# Fitting antibody loops to a helix and loop of FlgN

This site on the flagellar protein FlgN, from Planctomycetota, posed a problem of mixed chemistry. An aspartate, an arginine and threonines sat among nonpolar side chains on a helical face, beside a loop with exposed backbone. An antibody Fv had to cover the nonpolar surface while finding partners for the polar groups it buried.

Target sequence: MTASAKNKLAPMTQGVEALARLLDQLIARHEALHTVIADKLESMRRSDVPAMLEASAREAAMTDEILKLDQQRAAVATDLATRMQWPANVTVRIRALAARLEPAAAKKLIDRADVLREKMLAVARANRVVELVCKQMLQHMKAVFADLVHPDDSNRTYSAGGGVERPAGPQVFNTVV

Starting design: VH: EVQLVESGGGLVQPGGSLRLSCAASEFTSPYSYMSWVRQAPGKGLEWVSVISFLGFTSYADSVKGRFTISRDSSKNTLYLQMNSLRAEDTAVYYCARAVGRNAFHYWGQGTLVTVSS VL: DIQMTQPPSPLFASVGDRVTITCRASQSIGNILAWYQQKPGKAPKLLIYKASSLRSGVPSRFSGSGSETEFTLTISSLQPDDFATYYCQQYYLPPYTFGQGTKVEIK

Folding the sequences together gives this model.
């Protein structure tokens, strides 16, 4: 290997290692977020409002951390694309980057991207369950309020359902993989 | 709000050297592409150099081999080392910043470099 | 290298005129084109990125259009503050070249 070829490989290797580290961190954070959402769901089922609020605060902090890690991931991916002389209008996807890397480096990134996708889907499923439980709690509270204010109007339901908002919660991380 | 302040310009003889600095007074994102853009008196804008987040550099042909762009990650400061200066390097040198591969959203006010025999 | 070509300077206009400035790329750059305004003694200001996206705080009388190799900056009704030099720049591939500039002057 010539000195020139060696110099060209070192920054590429550093970028691939940085991207792999960021993917590992994103995987770990999504696993932790899934646990926090599970804790939140349990507190909702037992109507423990202080625990629900605490879990929601932890969830928001973790979502912010995930956003920051994703910004770092995108920046590293963009630098790799710049080094490969990709035009600026090309969406930088991990599989497209991997297609231009040595097989071992490509596998390292693709395997991590696939695991991250699975973790993101698990978080999305947990969030849908929380959303459903929150809608059911709001419908119950609307029914109780109607009974307290107008007991004889119990057969007159509020126009409900469609306007139930999701609780303040994490945004699903949208990775171009 | 990001502000960019260039310094280090001045009068220098042909063949001389000069180092320009660009400091960000408030910087909230470390993921910037930083560039030097110059403008000779009465002339248009000329892109000079860029340094990426991971330190990849690129240069205009007119300065390649003579100019070196660098950054001090601890000080959030961009540098341009200019060697073997020529009269045609006389210009106002702007520091410019983009997030990723993007248009230059942030510009300094420029520093004048005069190369006079 | 991608060359960016603007019409000869100056372009003479009066307040209230519709002003159109063109920019041609020597190869296709998609929509990866920016427009800058520069006044004497001042740094350039970004007006438009991605050919047609208006930067926050830029007056709506400015608009951009075009793609691939042909691009246009339009000022729908020229104001006194708009007498300046306008540069296009491609940021598709390094070197990130500028057009020569088009100076808009009072007729």
């Amino acid at each position: 290997m010539t000195a020139s070829a060696k110099n060209k490989l070192a920054p590429m290797t550093q970028g691939v290692e940085a991207l792999a580290r960021l993917l590992d961190q994103l995987i770990a954070r999504h696993e932790a977020l899934h646990t926090v959402i599970a804790d939140k769901l349990e507190s909702m089922r037992r109507s423990d409002v202080p625990a629900m609020l605490e879990a929601s605060a932890r969830e928001a902090a973790m979502t912010d951390e995930i956003l920051k890690l994703d910004q770092q991931r995108a920046a590293v991916a963009t630098d790799l694309a710049t080094r490969m002389q990709w035009p600026a209008n090309v969406t930088v996807r991990i599989r497209a980057l991997a297609a231009r890397l040595e097989p071992a480096a490509a596998k390292k990134l693709i395997d991590r991207a696939d695991v991250l996708r699975e973790k993101m889907l698990a978080v999305a499923r947990a969030n849908r369950v929380v959303e459903l439980v929150c809608k059911q709690m709001l419908q119950h509270m609307k029914a109780v309020f109607a009974d307290l204010v107008h007991p004889d109007d119990s057969n007159r339901t509020y126009s409900a359902g469609g306007g139930v908002e999701r609780p303040a919660g994490p945004q699903v991380f949208n990775t171009v993989v | 709000e990001v502000q960019l302040v260039e310094s280090g310009g001045g009068l220098v003889q042909p063949g001389g050297s000069l180092r320009l600095s660009c400091a960000a007074s408030e910087f909230t994102s470390p993921y910037s592409y930083m560039s030097w853009v110059r403008q000779a008196p009465g002339k248009g804008l000329e892109w000079v150099s860029v340094i990426s987040f991971l330190g990849f550099t690129s240069y205009a042909d007119s300065v390649k081999g003579r100019f070196t762009i660098s950054r001090d990650s601890s000080k959030n400061t961009l540098y341009l080392q200019m060697n073997s200066l020529r009269a045609e390097d006389t210009a106002v040198y702007y520091c410019a910043r983009a997030v990723g591969r993007n248009a230059f959203h942030y510009w300094g006010q420029g520093t004048l470099v005069t190369v006079s025999s | 290298d991608i060359q960016m070509t603007q019409p000869p300077s100056p372009l003479f206009a009066s307040v209230g005129d519709r002003v159109t400035i063109t920019c041609r790329a020597s190869q296709s750059i998609g929509n990866i084109l920016a427009w800058y305004q520069q006044k004497p003694g001042k740094a350039p200001k970004l007006l438009i990125y991605k050919a047609s996206s208006l930067r926050s705080g830029v007056p709506s009388r400015f608009s951009g259009s075009g793609s691939e190799t042909e691009f246009t900056l339009t000022i729908s009704s020229l104001q006194p503050d708009d007498f300046a030099t306008y540069y296009c720049q491609q940021y598709y591939l390094p070197p990130y070249t500028f057009g020569q500039g088009t100076k808009v002057e009072i007729k």

No experimental measurements were used; all structures and binding effects here are computational predictions. H: and L: mark the binder's heavy and light chains, and unprefixed residues belong to the target. Numbering runs sequentially along each chain rather than following an antibody scheme.

At the start, H:Tyr33, H:Ser52 and the backbones of H:Phe53 and H:Leu54 hydrogen-bonded to Asp79, while H:Phe56 lay against Arg83. H:Arg101 and the light chain met the loop from Trp86 to Asn89. Each step was made on, and compared with, the best design so far.

## Step 1: H:p.Ser32Asn

The takeaway for H:p.Ser32Asn was that predicted binding deteriorated. The serine, in CDR-H1, had no lasting target contact, and the asparagine variant could not be placed reliably. A larger side chain may have disturbed the loop beside H:Tyr33, but the contacts offered no explanation. Serine stayed.

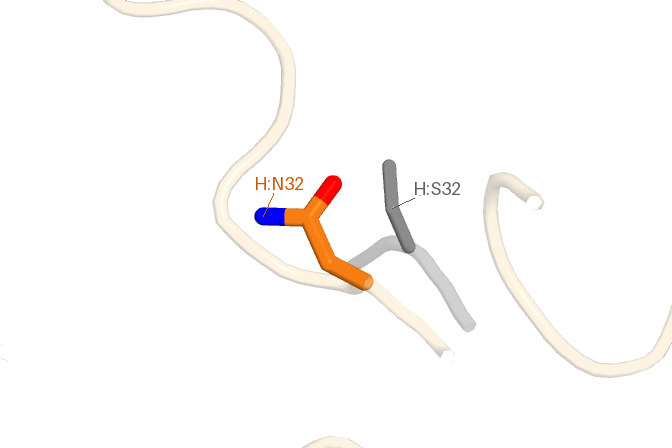
H:p.Ser32Asn, with no target residue near enough to draw; close-ups show the old side chain in gray, the new in orange and target residues in blue. Throughout, dashed lines are the polar contacts of just the one model drawn; a bond that most other predictions lack is treated as absent in the text.

## Step 2: H:p.Tyr31Asn

The H:p.Tyr31Asn change was about neutral for predicted binding. The CDR-H1 tyrosine had hydrogen-bonded to Gln72 and rested against both it and Ala75. Asparagine kept only the Ala75 contact, suggesting that the bond to Gln72 was worth little. The mutation was not adopted.

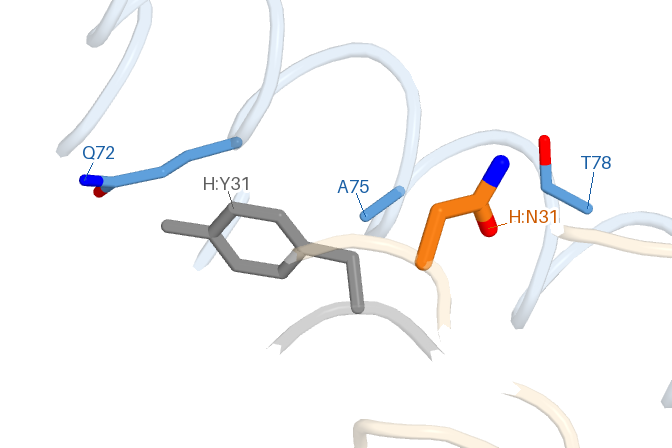
H:p.Tyr31Asn with Gln72, Ala75 and Thr78.

## Step 3: L:p.Pro94Ile

On review, L:p.Pro94Ile raised predicted affinity by a large margin. The CDR-L3 proline had made no steady contact, and isoleucine only grazed Thr82, but H:Arg101 gained a hydrogen bond to that threonine. The benefit was therefore probably indirect: replacing a rigid proline may have let the neighbouring loops settle more favorably. This became the best design so far.

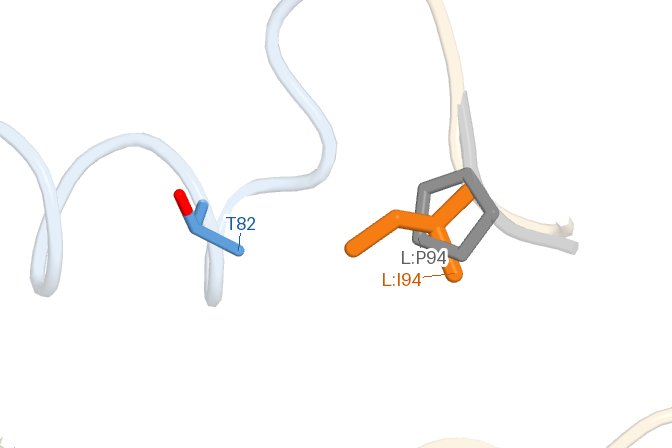
L:p.Pro94Ile beside Thr82.

## Step 4: H:p.Arg101Leu

For H:p.Arg101Leu, the upshot was that predicted binding deteriorated sharply. The CDR-H3 arginine had bridged helix and loop, touching Thr78 and Ala88 and hydrogen-bonding to Thr82 and the Trp86 backbone. With leucine, no dependable binding geometry emerged. Its shorter hydrocarbon side chain cannot donate hydrogen bonds, which plausibly contributed. Arginine stayed.

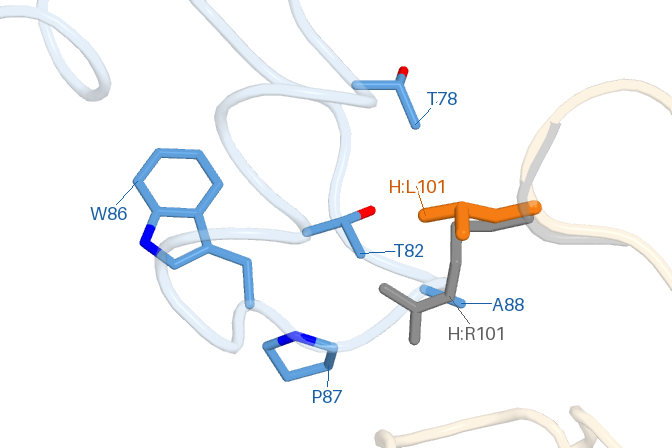
H:p.Arg101Leu with Thr78, Thr82, Trp86, Pro87 and Ala88.

## Step 5: L:p.Tyr92Ser

The L:p.Tyr92Ser change hurt predicted binding. Serine preserved this CDR-L3 position's backbone-to-backbone hydrogen bond with Ala88 but gave up the ring's contacts with Pro87 and Asn89. Farther away, H:Tyr33 stopped leaning on Thr82, and H:Leu54 lost its backbone bond to Asp79. The ring thus seemed to steady the wider interface, and it was retained.

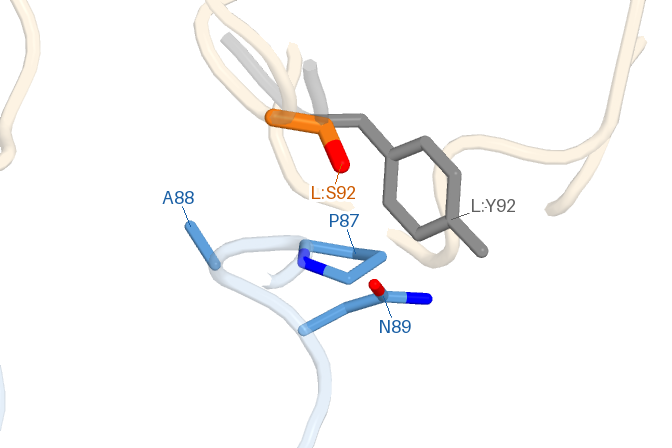
L:p.Tyr92Ser with Pro87, Ala88 and Asn89.

## Step 6: H:p.Ala98Glu + H:p.Arg101Asn + L:p.Ile94Leu

The check on H:p.Ala98Glu + H:p.Arg101Asn + L:p.Ile94Leu showed predicted affinity far down. The complex could not be modelled with confidence. H:Ala98 had been out of steady contact and L:Ile94 had only brushed Thr82, so losing the arginine's bridge was a natural suspect. However, a new charge at the base of CDR-H3 or the reshaped light-chain residue could also have mattered. None was kept.

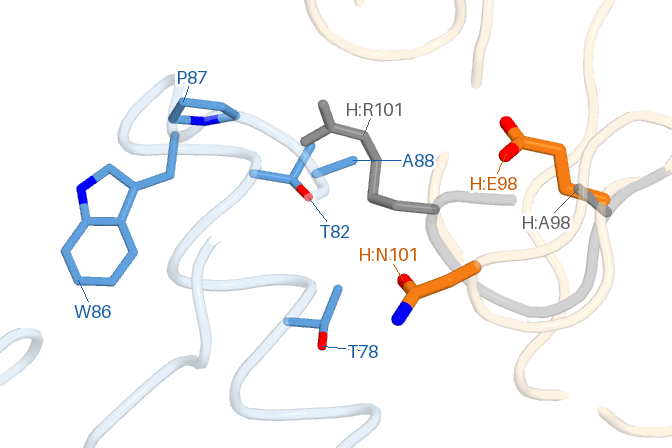
H:p.Arg101Asn + H:p.Ala98Glu, laid onto the earlier design's pose, with Thr78, Thr82, Trp86, Pro87 and Ala88.

## Step 7: H:p.Gly100Asn + L:p.Ile94Pro + L:p.Tyr96Trp

The takeaway for H:p.Gly100Asn + L:p.Ile94Pro + L:p.Tyr96Trp was weaker predicted binding. H:Asn100 just reached Ala75, where glycine had made no steady contact. The restored proline skimmed Thr82 and Gln85, and neither aromatic at L:96 engaged the target. Undoing step 3 was a plausible cause, though it was not isolated here. The set was dropped.

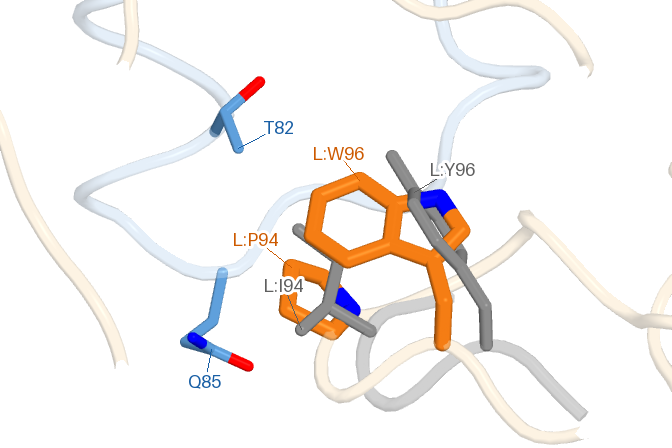
L:p.Ile94Pro + L:p.Tyr96Trp with Thr82 and Gln85.

## Step 8: H:p.Met34Thr

The H:p.Met34Thr change left predicted binding essentially level. Neither residue had a persistent target contact. This CDR-H1 position usually points into the antibody core, which apparently tolerated the smaller side chain. Methionine stayed.

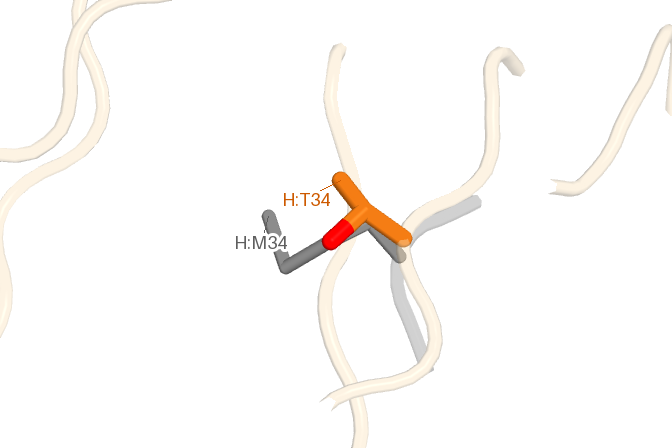
H:p.Met34Thr, with no target residue near enough to draw.

## Step 9: H:p.Ser58Phe

On review, H:p.Ser58Phe moved predicted affinity up. Serine had not engaged the target from this CDR-H2 position, whereas phenylalanine lay against Thr82 and Arg83. An aromatic face suits a threonine methyl group and the long arginine side chain.

H:Phe56 also exchanged a contact with Thr82 for Pro11 and Met12, and H:Leu54 reached Val76. Broader nonpolar coverage probably explained the gain, and the mutation was carried forward.

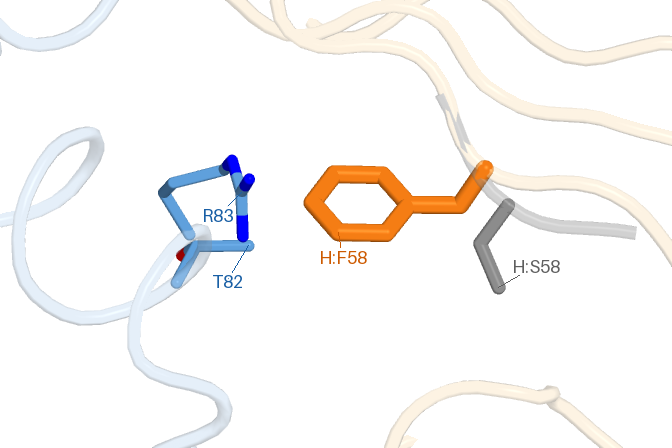
H:p.Ser58Phe with Thr82 and Arg83.

## Step 10: H:p.Tyr31Phe + H:p.Phe58Trp + H:p.Gly100Gln

For H:p.Tyr31Phe + H:p.Phe58Trp + H:p.Gly100Gln, the upshot was that predicted binding improved. H:Phe31 kept the tyrosine's contacts with Gln72 and Ala75 and added Gln71. H:Trp58 covered Thr82 and Arg83, as phenylalanine had. H:Gln100 extended to Ala75 and Thr78, hydrogen-bonding to the latter, and H:Arg101 gained close contact with Thr82.

A long, neutral amide is well suited to reaching a threonine hydroxyl, but no mutation could be credited alone. All three entered the best design so far.

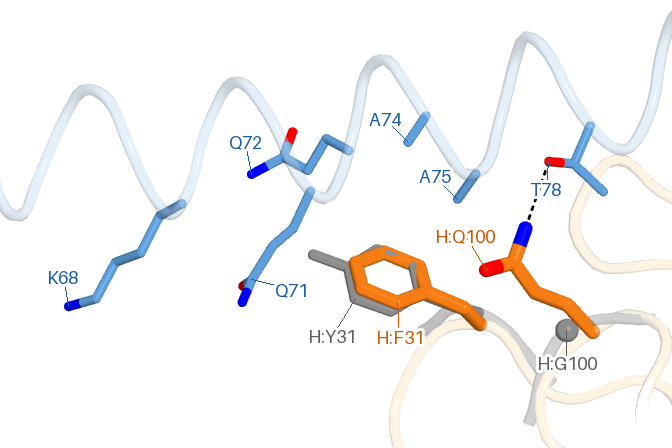
H:p.Tyr31Phe + H:p.Gly100Gln with Lys68, Gln71, Gln72, Ala74, Ala75 and Thr78.

## Step 11: H:p.Phe56Ser

The H:p.Phe56Ser change badly hurt predicted binding. This CDR-H2 ring had nestled among Pro11, Met12, Asp79, Leu80 and Arg83. Serine touched only Arg83, though it hydrogen-bonded there. H:Tyr33 also stopped resting against Asp79, and H:Phe53 lost its backbone bond to it. An exposed hydrogen bond seemed a poor exchange for covering a largely nonpolar patch, and phenylalanine stayed.

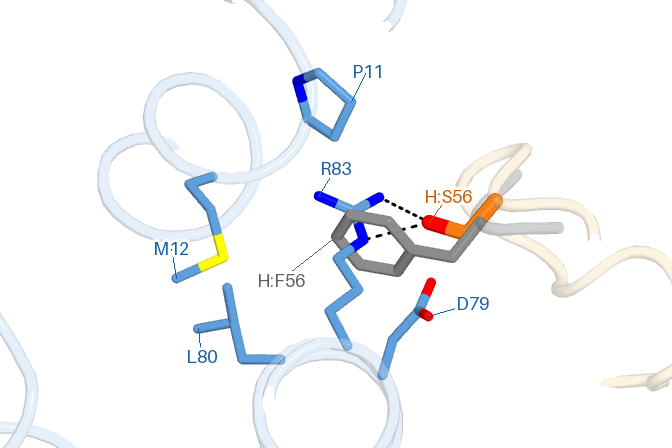
H:p.Phe56Ser with Pro11, Met12, Asp79, Leu80 and Arg83.

## Step 12: H:p.Tyr33Thr + H:p.Phe56Tyr + H:p.Gln100Glu

The check on H:p.Tyr33Thr + H:p.Phe56Tyr + H:p.Gln100Glu showed a steep fall in predicted affinity. H:Thr33 made neither of the tyrosine's hydrogen bonds, to Asp79 and Thr82. H:Tyr56 bonded to the Pro11 backbone but left Met12 and Leu80. H:Glu100 lost the bond to Thr78 and only brushed Gln71, Ala74 and Ala75.

H:Arg101 shifted from Thr82 toward Thr78 and the Pro87 backbone. With so much rearranged, the loss could not be apportioned, and the set was discarded.

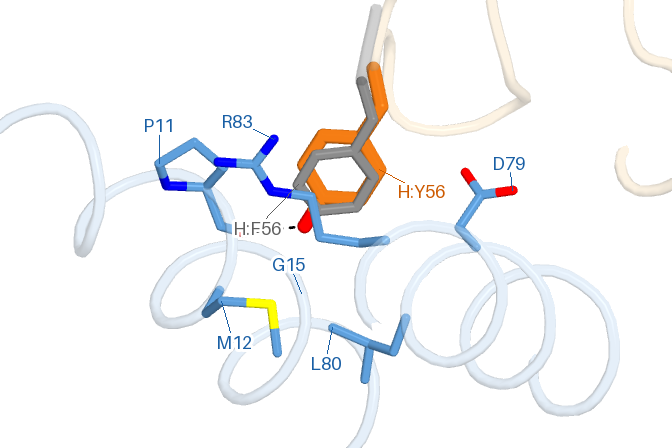
H:p.Phe56Tyr with Pro11, Met12, Gly15, Asp79, Leu80 and Arg83.

## Step 13: H:p.Ser52Arg

The takeaway for H:p.Ser52Arg was much weaker predicted binding. In place of the CDR-H2 serine's hydrogen bond to Asp79, arginine formed a salt bridge with it and bonded to Asn89. Meanwhile, H:Tyr33 lost its hold on both Asp79 and Thr82. The bulky side chain apparently displaced a network worth more than the charge pair. Serine stayed.

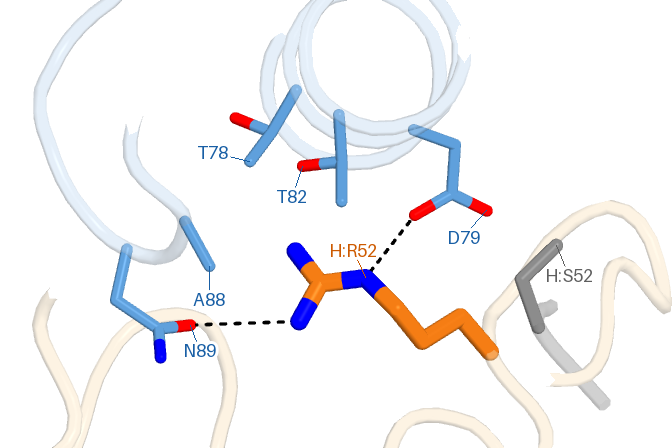
H:p.Ser52Arg with Thr78, Asp79, Thr82, Ala88 and Asn89.

## Step 14: H:p.Ser52Asn

The H:p.Ser52Asn change hurt predicted binding. Asparagine pressed against Asp79 without reproducing the serine's hydrogen bond, and H:Phe56 lost contact with that aspartate, although H:Phe53 gained Val76. Together with step 13, this suggested a tight space best filled by a small hydroxyl-bearing residue. Serine was again retained.

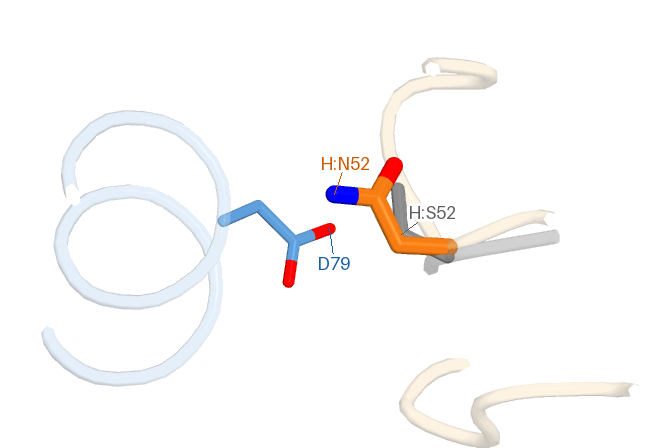
H:p.Ser52Asn beside Asp79.

## Step 15: H:p.Arg101Ile

On review, H:p.Arg101Ile moved predicted affinity down. Isoleucine made nonpolar contact with Thr78 and Ala88, but the hydrogen bonds to Thr82 and the Trp86 backbone were gone. The setback was milder than with leucine, though the surrounding design had changed since then. Both results suggested that hydrocarbon alone could not replace arginine, which stayed.

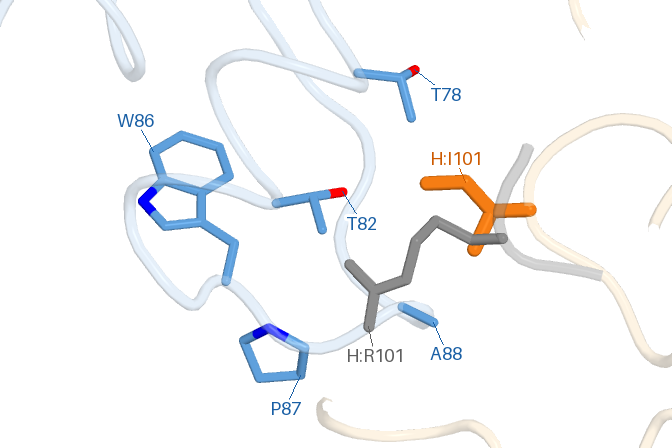
H:p.Arg101Ile with Thr78, Thr82, Trp86, Pro87 and Ala88.

## Step 16: L:p.Ile32Val

For L:p.Ile32Val, the upshot was that predicted binding held roughly steady. Valine preserved this CDR-L1 position's contact with Asn89, so isoleucine's extra carbon seemed dispensable. H:Trp58 lost contact with Arg83 at no evident cost. The mutation was not adopted.

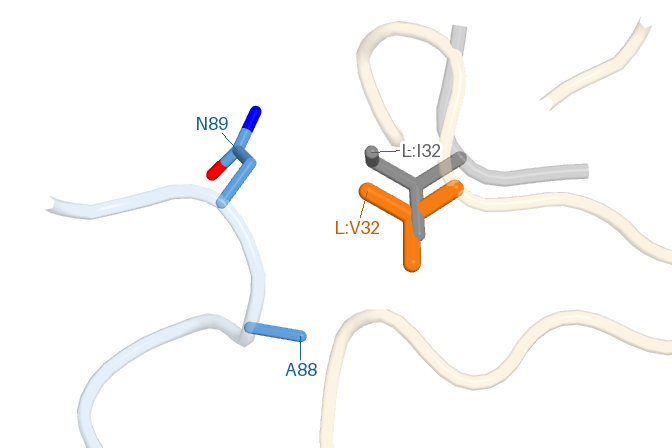
L:p.Ile32Val with Ala88 and Asn89.

## Step 17: H:p.Tyr33Arg + H:p.Gly55Ser + L:p.Ile32Tyr

The H:p.Tyr33Arg + H:p.Gly55Ser + L:p.Ile32Tyr change hurt predicted binding. H:Arg33 formed a salt bridge with Asp79 and kept a hydrogen bond to Thr82. H:Ser55 lost the glycine's glancing contact with Asp79, while L:Tyr32 stayed on Asn89 and bonded to the Ala88 backbone.

Along the helix, H:Phe31 left Gln72, which H:Pro30 picked up, and both H:Phe53 and H:Gln100 left Ala75. The new polar contacts may have come at the expense of overall fit, but no single cause was isolated. The set was not kept.

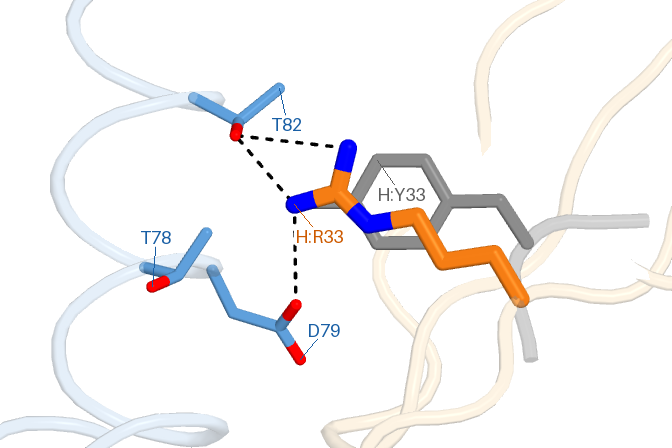
H:p.Tyr33Arg with Thr78, Asp79 and Thr82.

## The resulting design

The best design overall came from step 10 and carried H:p.Tyr31Phe + H:p.Ser58Trp + H:p.Gly100Gln + L:p.Pro94Ile. Its predicted binding was far better than that of the starting design, and its interface was modelled with confidence.

Final design: VH: EVQLVESGGGLVQPGGSLRLSCAASEFTSPFSYMSWVRQAPGKGLEWVSVISFLGFTWYADSVKGRFTISRDSSKNTLYLQMNSLRAEDTAVYYCARAVQRNAFHYWGQGTLVTVSS VL: DIQMTQPPSPLFASVGDRVTITCRASQSIGNILAWYQQKPGKAPKLLIYKASSLRSGVPSRFSGSGSETEFTLTISSLQPDDFATYYCQQYYLIPYTFGQGTKVEIK

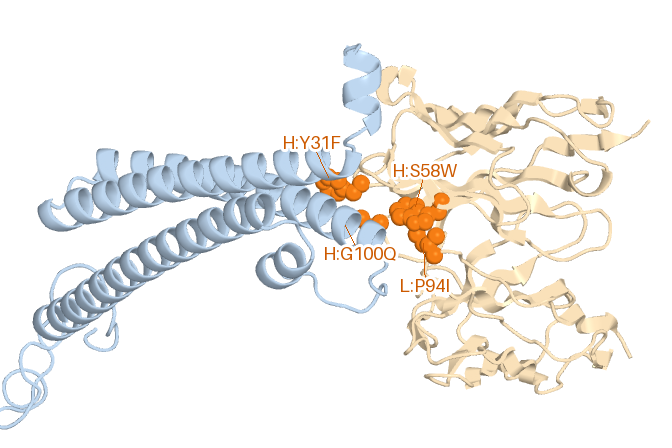
The whole final complex, with the target in pale blue, the binder in pale orange and side chains that differ from the start as orange spheres.

## What this target wants from a binder

The predictions favored surrounding Asp79 with neutral hydrogen-bond donors: a small serine at H:52, tyrosine at H:33, and the backbones of H:53 and H:54. They favored arginine at H:101 to link Thr82 with the Trp86 backbone.

Around that polar centre, they favored aromatic cover: phenylalanine at H:56 for Pro11, Met12 and Leu80, a ring at H:58 for Thr82 and Arg83, and tyrosine at L:92 for Pro87 and Asn89. Isoleucine was preferred to proline at L:94, probably for indirect reasons. Glutamine at H:100 fitted Thr78, although it was only tested in combination. H:31, H:34 and L:32 tolerated the smaller residues tried.

The predictions argued against enlarging H:52, putting asparagine at H:32, stripping the rings from H:56 or L:92, and making H:101 purely nonpolar. Both variants that formed a salt bridge with Asp79 were predicted to bind less well, so the models favored preserving the close fit around that aspartate over pairing its charge.